# A minibinder for Entamoeba ribosomal protein S12

A lone tyrosine is the only aromatic residue at this binding site on the putative 40S ribosomal protein S12 of Entamoeba invadens IP1. It lies beside a patch of leucines, on a largely helical surface rimmed by lysines and acidic side chains.

Target sequence: MSEENGEAQVAQEVEQVEELSQELKDIKEVLKQAKVQCTLIKGLKQSLKFIENDNALYAFIAEDLDEEDYKKLITALCKEKNIKIVKVPQKSQLAEWTSQAKVNAEGKVVRSTKCSCAVIGKRIRMSDELKRMQAKVQA

Starting binder: SEEEEEIRRIIREIEREAREELREELRKFGGKDDDILLRIFVALFRELQKEFGPDANEEQYRKYARAILRLFRKLIDDDDDD

Predicted structure:
Amino acid sequence: MSEENGEAQVAQEVEQVEELSQELKDIKEVLKQAKVQCTLIKGLKQSLKFIENDNALYAFIAEDLDEEDYKKLITALCKEKNIKIVKVPQKSQLAEWTSQAKVNAEGKVVRSTKCSCAVIGKRIRMSDELKRMQAKVQA
Amino acid sequence: SEEEEEIRRIIREIEREAREELREELRKFGGKDDDILLRIFVALFRELQKEFGPDANEEQYRKYARAILRLFRKLIDDDDDD
Repeated sequence: MSEENGEAQVAQEVEQVEELSQELKDIKEVLKQAKVQCTLIKGLKQSLKFIENDNALYAFIAEDLDEEDYKKLITALCKEKNIKIVKVPQKSQLAEWTSQAKVNAEGKVVRSTKCSCAVIGKRIRMSDELKRMQAKVQA
Repeated sequence: SEEEEEIRRIIREIEREAREELREELRKFGGKDDDILLRIFVALFRELQKEFGPDANEEQYRKYARAILRLFRKLIDDDDDD
């Protein structure tokens, strides 16, 4: 039993995790950039309105969203408007990455967990993260 | 064919009736965003009806219209915090 086989196996696992994590890192950064640039829309109703008004570049939907009917609504409108959908594995990730910090009455930072979907606008500035994300979505 | 035209007429009637029902409900909530929500409803109705096969009947389309209306009621309620 050689250490080389064990290290190669670990290196392969790390490489796969970094590749998957890099894709998710890029999505996380794009959402952060949209938030900073004031072109991040959260929530199903607000997202649908933004898409219908032709302001949307990408929609982001959690793959584990329990409400299949909500997935149908935004998917159908995105199809009609030719908006590409970026899938995020967990709604908790989407909620975290799109949350806005709020300060409660006790002075502590809390965040909203109500985020079934999010949309970024066409005004977003191009970045390396956005470029990489676009390449993966189009492939 | 005459059958295909009759089905299209029934679908348009169902869409119009459901749209008017949604309009009446939106008036109860003050009417904000009525036009855009109605446009979204029509777009969704037409896009999702493409999932029906050629043998779909009137009752299936009416159930579908009712399902979309239920989703819109949920949509209005879920975004009241925004």

All structures and outcomes here were predictions, with no measured affinity behind them.

Helices 2 and 3 of the starting binder supplied most of the interface. Its Ile40, Leu44, Leu48, Leu71 and Leu75 covered a nonpolar strip formed by target Leu44, Leu48, Leu73, Ala76 and Leu77. At the rim, binder Asp33, Arg39 and Glu47 made salt bridges with target Lys49, Glu52 and Lys79, respectively. A tail of aspartates followed helix 3.

Every change was made in the binder. Each mutant was built from, and compared with, the reference: the best design up to that point, initially the starting binder.

## The leucine patch, its rim and the acidic tail

The first mutant combined Leu75→Val in helix 3 with Asp79→Arg in the tail, and it ranked worse. Leucine had reached target Leu44, Lys45 and Leu48, whereas the shorter valine missed Leu48. Asp79 had lain against target Lys45, but arginine found no lasting partner. Either lost nonpolar coverage or a positive charge near the lysine could have been responsible.

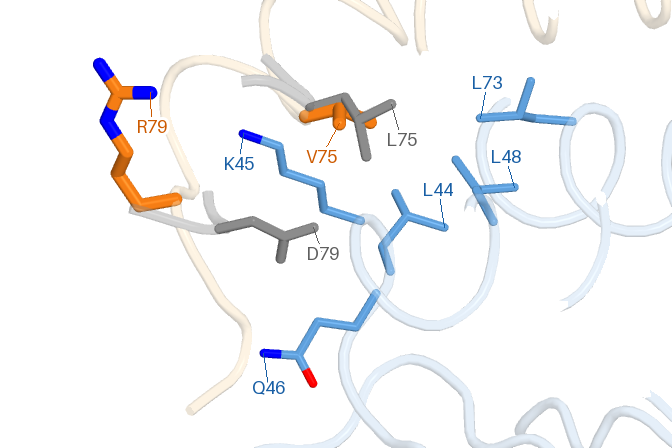
Leu75→Val and Asp79→Arg near target Leu44, Lys45, Gln46, Leu48 and Leu73, with old side chains in gray, new ones in orange and target residues in blue. Throughout, dashed lines are the polar contacts of just the one model drawn; the text counts only contacts that most of the models share.

Ile36→Met, in helix 2, produced a large predicted loss. Isoleucine had rested against target Lys49 and Glu52, whose side chains offer hydrocarbon surface below their charged tips. The mutant could not be placed reliably on the target, so its contacts were unknown. A compact, branched residue may have suited this spot better than flexible methionine.

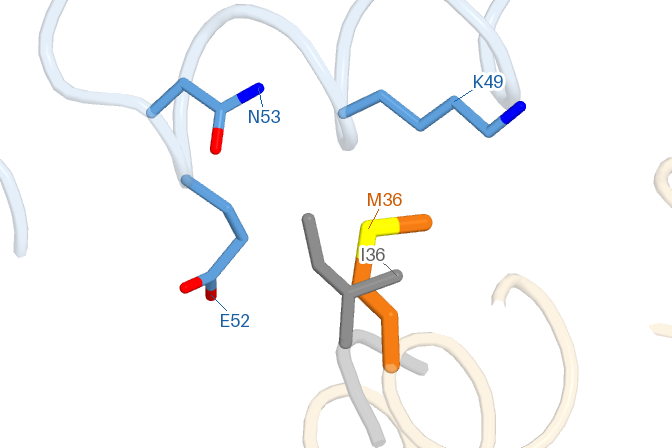
Ile36→Met beside target Lys49, Glu52 and Asn53.

With Asp81→Asn in the tail, the ranking was essentially unchanged. Neither side chain held a persistent contact with the target, so removing the charge apparently cost nothing.

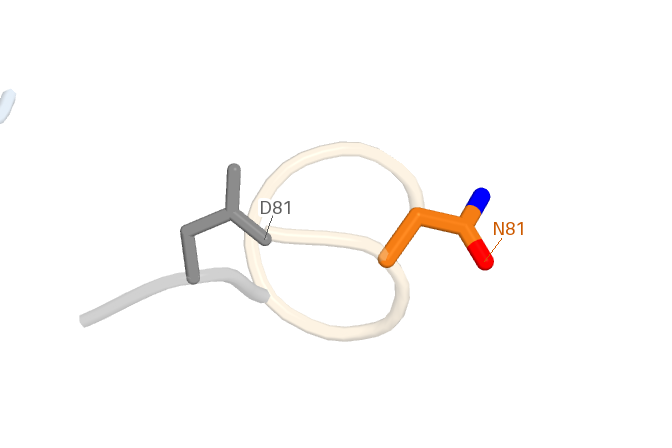
Asp81→Asn, with the old binder overlaid on the new pose and no target residue near enough to draw.

Two tail changes, Asp78→Ser and Asp82→Leu, also left the mutant level with the reference. Neither aspartate had engaged the target steadily, and nor did the serine. Leucine settled against target Gly43, while binder Glu47 lost its salt bridge to target Lys79.

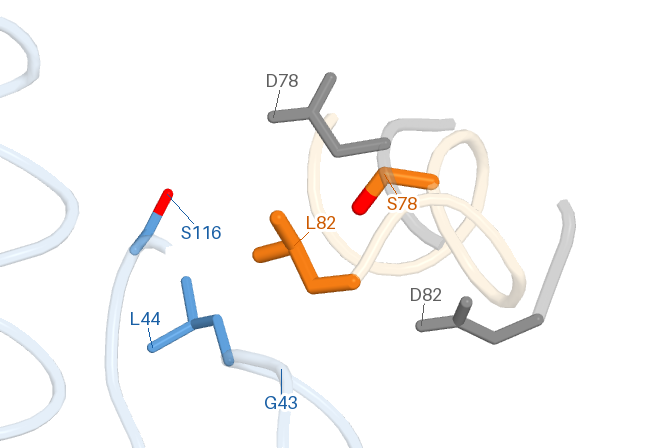
Asp78→Ser and Asp82→Leu near target Gly43, Leu44 and Ser116, with the old binder overlaid on the new pose.

## Along helices 2 and 3

Pairing Ile36→Val with Leu37→Phe in helix 2 made no appreciable difference to the prediction. Valine, branched like isoleucine, kept the contacts with target Lys49 and Glu52. Leu37 had only grazed target Lys45, whereas phenylalanine lay against both Lys45 and Lys49. The extra contact earned no net advantage.

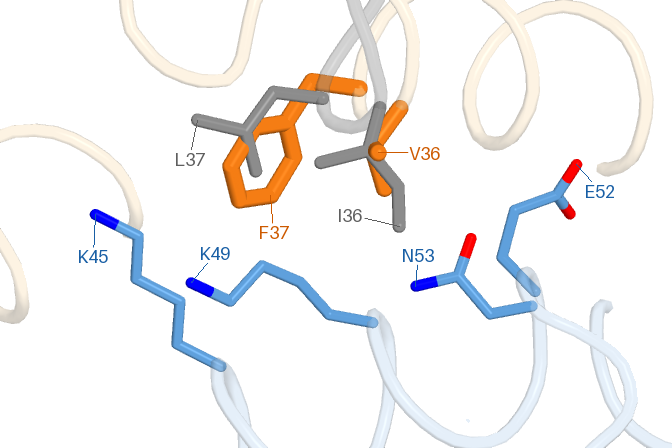
Ile36→Val and Leu37→Phe beside target Lys45, Lys49, Glu52 and Asn53.

The modelled interface deteriorated when Glu47→Tyr and Glu51→Asn were made together in helix 2. Glu47 had touched target Ala76 and paired with Lys79, while Glu51 had brushed target Lys72. No dependable arrangement emerged for the mutant. Removing two negative charges opposite lysines was a plausible cause, though their shares could not be separated.

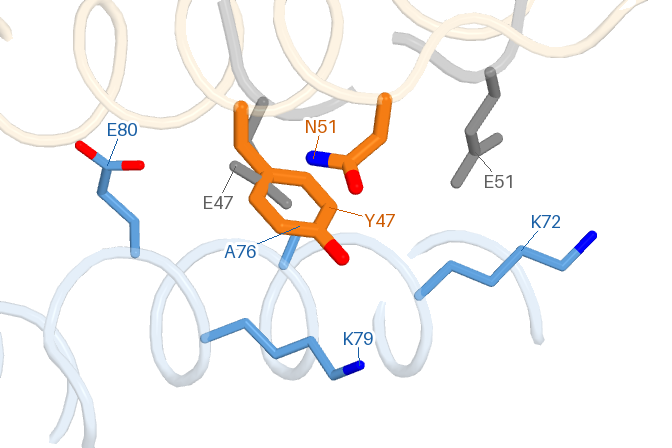
Glu47→Tyr and Glu51→Asn near target Lys72, Ala76, Lys79 and Glu80.

Asp78→Ala, in the tail, gave neither a predicted gain nor a loss. The aspartate had no regular partner, and alanine only skimmed target Lys45. Like the earlier serine, it suggested that this tail did not depend on a charge at position 78.

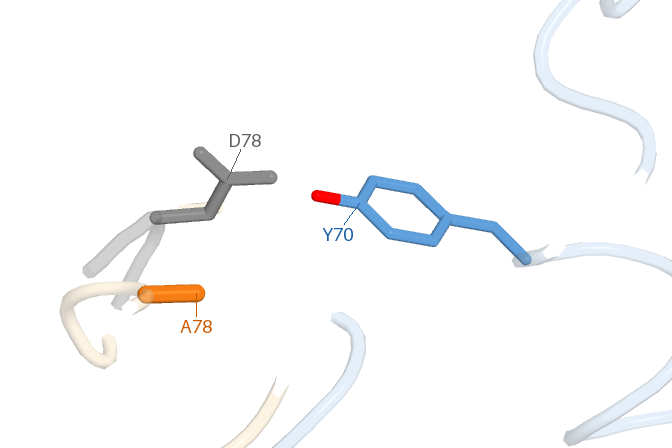
Asp78→Ala near target Tyr70.

A mutant carrying Leu71→Met and Leu75→Phe in helix 3 ranked worse. Leu71 had contacted target Asp69 and Leu73, and Leu75 had covered target Leu44, Lys45 and Leu48. Both replacements were hydrophobic, yet the mutant's position on the target was uncertain. Shape, as well as hydrophobicity, therefore seemed to matter on this face. The starting binder was still the reference.

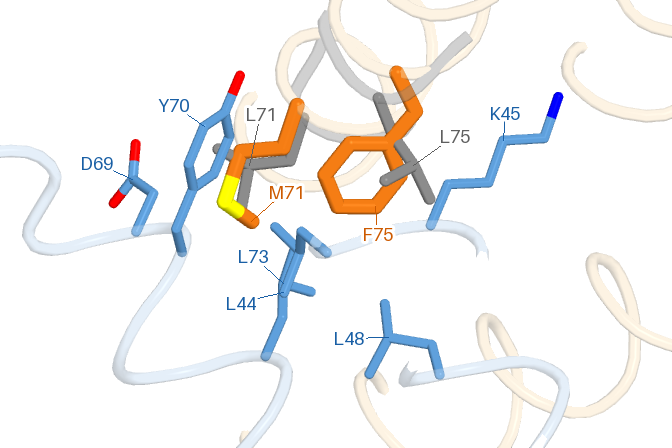
Leu71→Met and Leu75→Phe among target Leu44, Lys45, Leu48, Asp69, Tyr70 and Leu73.

## The tail and the charged rim

Gln49→Met in helix 2, together with Asp81→Tyr in the tail, brought a large predicted gain. Position 49 made no sustained target contact before or after. Tyr81, unlike the unattached aspartate, lay against target Leu44 and Tyr70, and its backbone hydrogen-bonded to that of target Lys45. Binder Leu75 also reached target Tyr70, and binder Arg39 gained a hydrogen bond to target Asn53.

The ring may have anchored a loose tail on nonpolar surface, although this mutant alone could not exclude a contribution from methionine. Both changes were carried into the new reference.

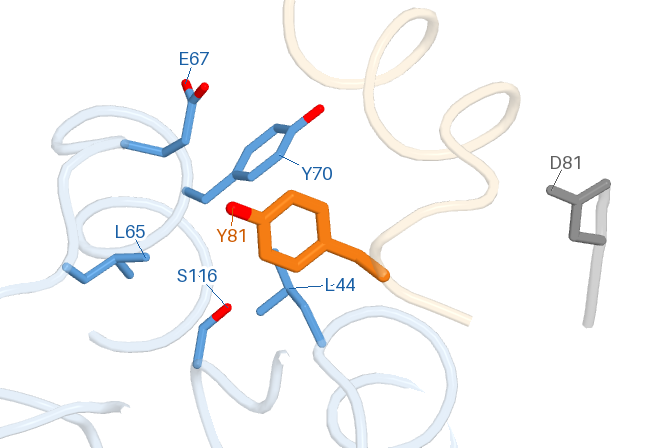
Asp81→Tyr near target Leu44, Leu65, Glu67, Tyr70 and Ser116, with the old binder overlaid on the new pose.

Glu47→Trp in helix 2 ranked far worse. The glutamate had contacted target Ala76 and formed a salt bridge with Lys79; with tryptophan, the complex could not be modelled convincingly. Together with the earlier tyrosine mutant, this suggested that a bulky, uncharged ring was a poor substitute for an acid here.

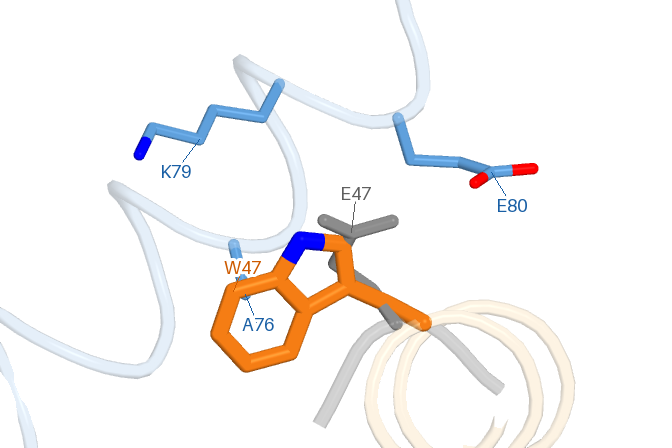
Glu47→Trp beside target Ala76, Lys79 and Glu80.

Combining Ile36→Arg in helix 2 with Leu75→Glu in helix 3 caused a large predicted loss. Ile36 had met target Lys49 and Glu52, and Leu75 now lay among target Leu44, Leu48, Tyr70 and Leu73. The mutant had no trustworthy pose. Burying a carboxylate among nonpolar groups is usually costly, but the long, charged arginine could also have disrupted the fit.

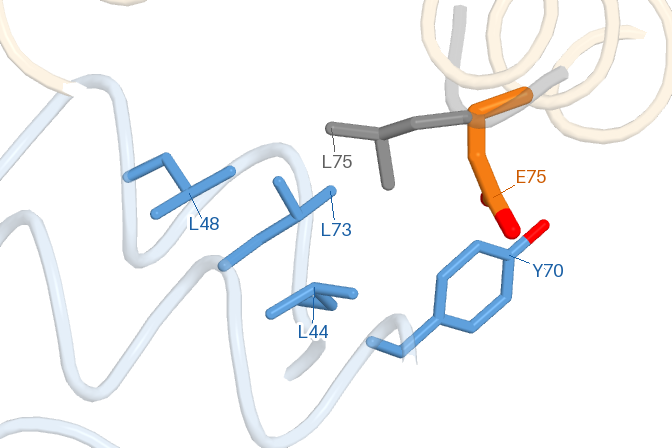
Leu75→Glu among target Leu44, Leu48, Tyr70 and Leu73, with the mutant overlaid on the earlier design's pose.

With Leu37→Gln in helix 2 and Asp82→Leu in the tail, the modelled interface deteriorated. Position 37 merely traded a faint contact with target Lys49 for one with Lys45. In this reference, however, Asp82 formed a salt bridge with target Lys45, which leucine could not replace. That might explain why Asp82→Leu had been tolerated earlier, when the aspartate was unpaired, although the glutamine's effect was not isolated.

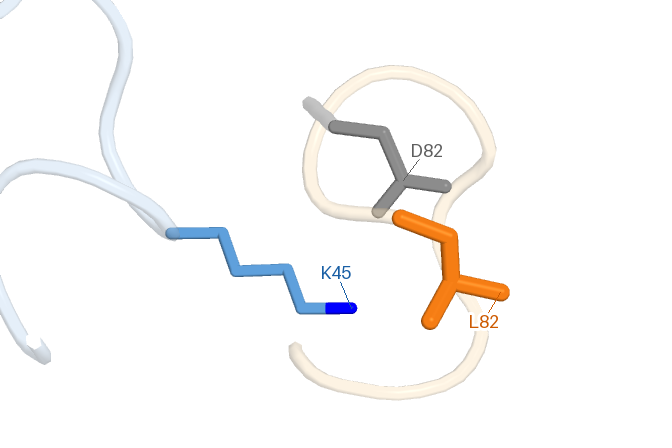
Asp82→Leu beside target Lys45, with the old binder overlaid on the new pose.

## Side chains facing the target helices

Glu51→Asn in helix 2 and Leu71→Phe in helix 3 together ranked far worse. Glu51 had by now formed a salt bridge with target Lys79, and asparagine lost it. Phenylalanine kept leucine's contacts with target Tyr70 and Leu73 but not Asp69, and binder Leu75 lost touch with target Leu73. The missing charge, the ring's bulk or both may have loosened the interface.

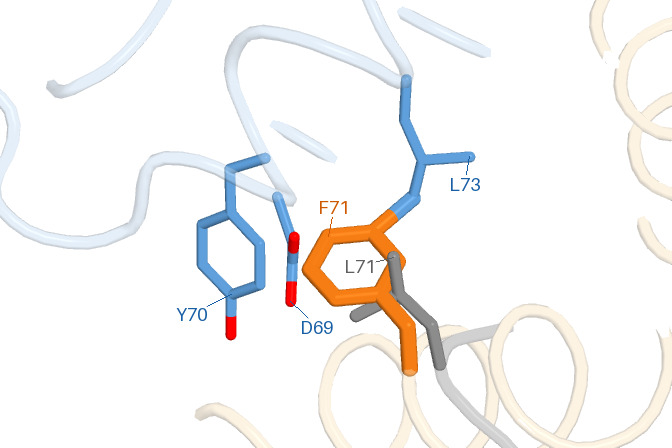
Leu71→Phe beside target Asp69, Tyr70 and Leu73.

A predicted loss followed Asp33→Tyr, in the loop before helix 2, combined with Ile36→Tyr. The salt bridge from Asp33 to target Lys49 gave way to a glancing contact with Lys45. Tyr36 still met target Lys49 but no longer Glu52. Farther away, binder Leu75 separated from target Leu44 and Leu73, hinting that the rings had disturbed the binder's seating.

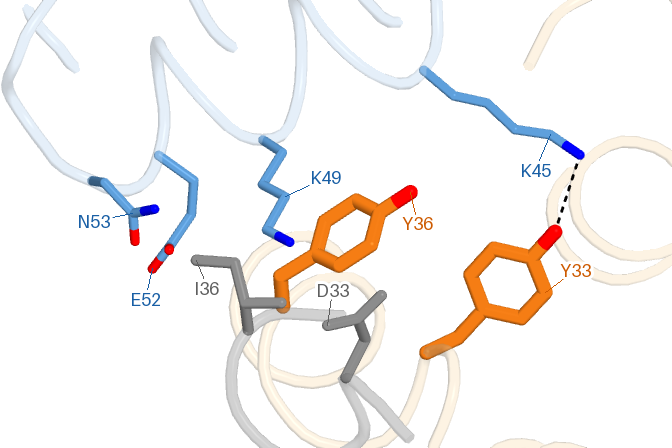
Asp33→Tyr and Ile36→Tyr near target Lys45, Lys49, Glu52 and Asn53.

Leu71→Ile, made alone in helix 3, gave a large predicted gain. Isoleucine retained target Asp69 and Leu73 but gave up Tyr70. In the tail, binder Tyr81 added a contact with target Leu65, and binder Asp82 gained a backbone hydrogen bond to target Gln46. The local contacts did not explain the gain; branching closer to the backbone perhaps let the helix and tail settle better. This mutant became the reference.

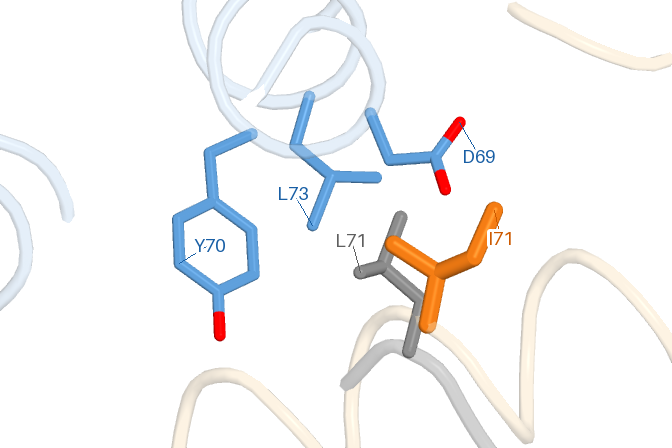
Leu71→Ile beside target Asp69, Tyr70 and Leu73.

The modelled interface improved with Ala43→Ser in helix 2 and Phe52→Leu in the loop after it. Alanine had touched target Glu80, whereas the serine hydroxyl could donate a hydrogen bond, and one formed with target Glu52. Binder position 52 had no stable target contact with either residue. The new bond offered the simplest explanation, but an indirect effect of leucine remained possible. Both changes joined the reference.

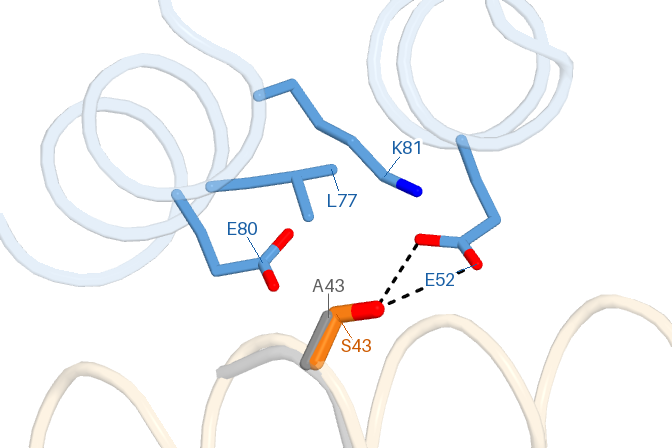
Ala43→Ser near target Glu52, Leu77, Glu80 and Lys81.

## The tail beside target Tyr70

The single change Tyr81→Asp in the tail ranked worse. Tyrosine had contacted target Leu44, Leu65, Glu67 and Tyr70 and made a backbone hydrogen bond with Lys45; aspartate only brushed target Gln46. Hydrogen bonds from binder Leu75 to target Lys45 and from binder Asp82 to target Gln46 also disappeared. This isolated a contribution from Tyr81 and supported the inference that its ring organized the tail.

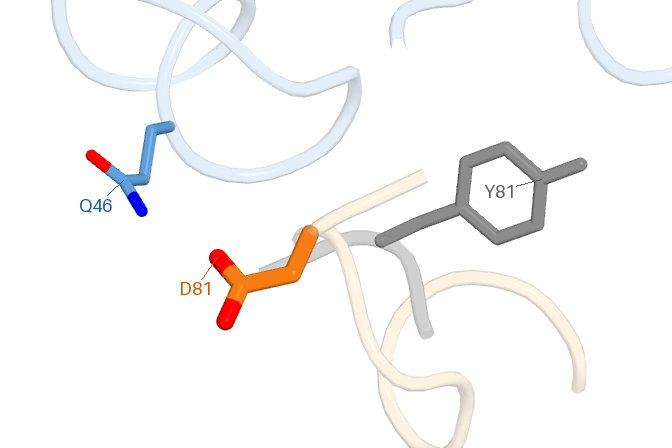
Tyr81→Asp near target Gln46, with the old binder overlaid on the new pose.

When Phe72→Met in helix 3 accompanied Tyr81→Asp, the predicted loss was large. Phe72 had touched target Leu73 only lightly, and neither new residue held on to the target. Binder Lys74 lost its salt bridge with target Glu67, and binder Leu75 left target Tyr70 and Leu73. Since the loss exceeded that from Tyr81→Asp alone, Phe72 may have helped support the binding face.

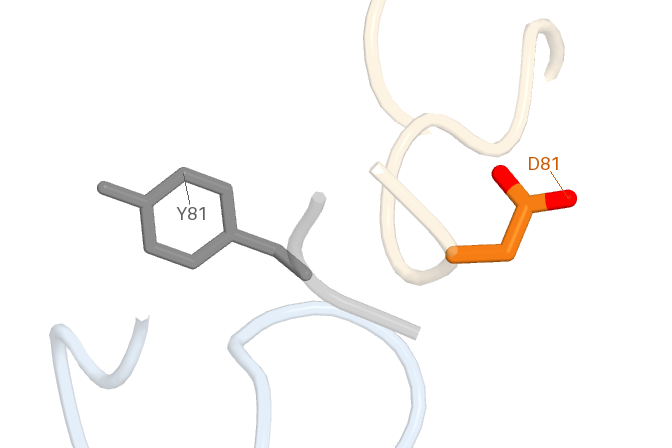
Tyr81→Asp, with the old binder overlaid on the new pose and no target residue within drawing distance.

## What the target wants from a binder

The best design overall carried Ala43→Ser, Gln49→Met, Phe52→Leu, Leu71→Ile and Asp81→Tyr. It ranked far better than the starting binder, and its interface was predicted with confidence.

Final binder: SEEEEEIRRIIREIEREAREELREELRKFGGKDDDILLRIFVSLFRELMKELGPDANEEQYRKYARAILRIFRKLIDDDDYD

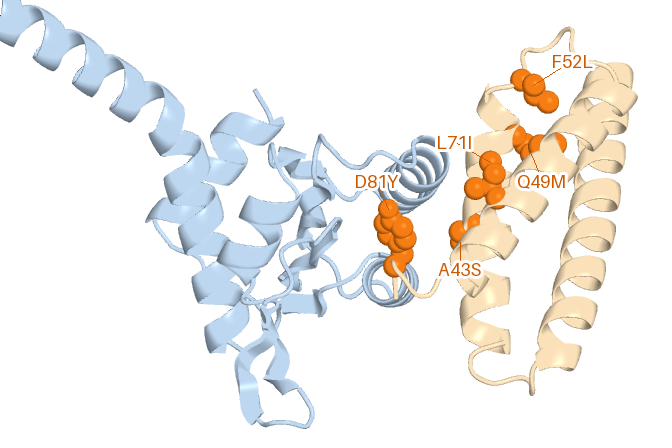
The whole final complex, with the target in pale blue, the binder in pale orange and side chains that differ from the start as orange spheres.

The predictions favored an aliphatic center on the binder: isoleucine at 71, leucine at 75 and a compact, branched residue at 36. Binder Ile40, Leu44 and Leu48 completed that surface but were never varied. In the tail, they favored tyrosine at 81, covering target Leu44, Leu65 and Tyr70, with neighboring backbone bonded to target Lys45 and Gln46. Binder Phe72 appeared worth keeping despite its slight contact.

At the rim, the favored design set binder Asp33, Glu47 and Glu51 against target Lys49, Lys79 and Lys72, and binder Arg39 and Lys74 against target Glu52 and Glu67. Binder Ser43 added a hydrogen bond to target Glu52.

The predictions argued most directly against methionine at binder position 36, tryptophan at 47 and aspartate at 81. Paired changes also cautioned against rings at 33, 36, 71 or 75, a shorter or charged side chain at 75, and the removal of acids that were paired with the target's lysines.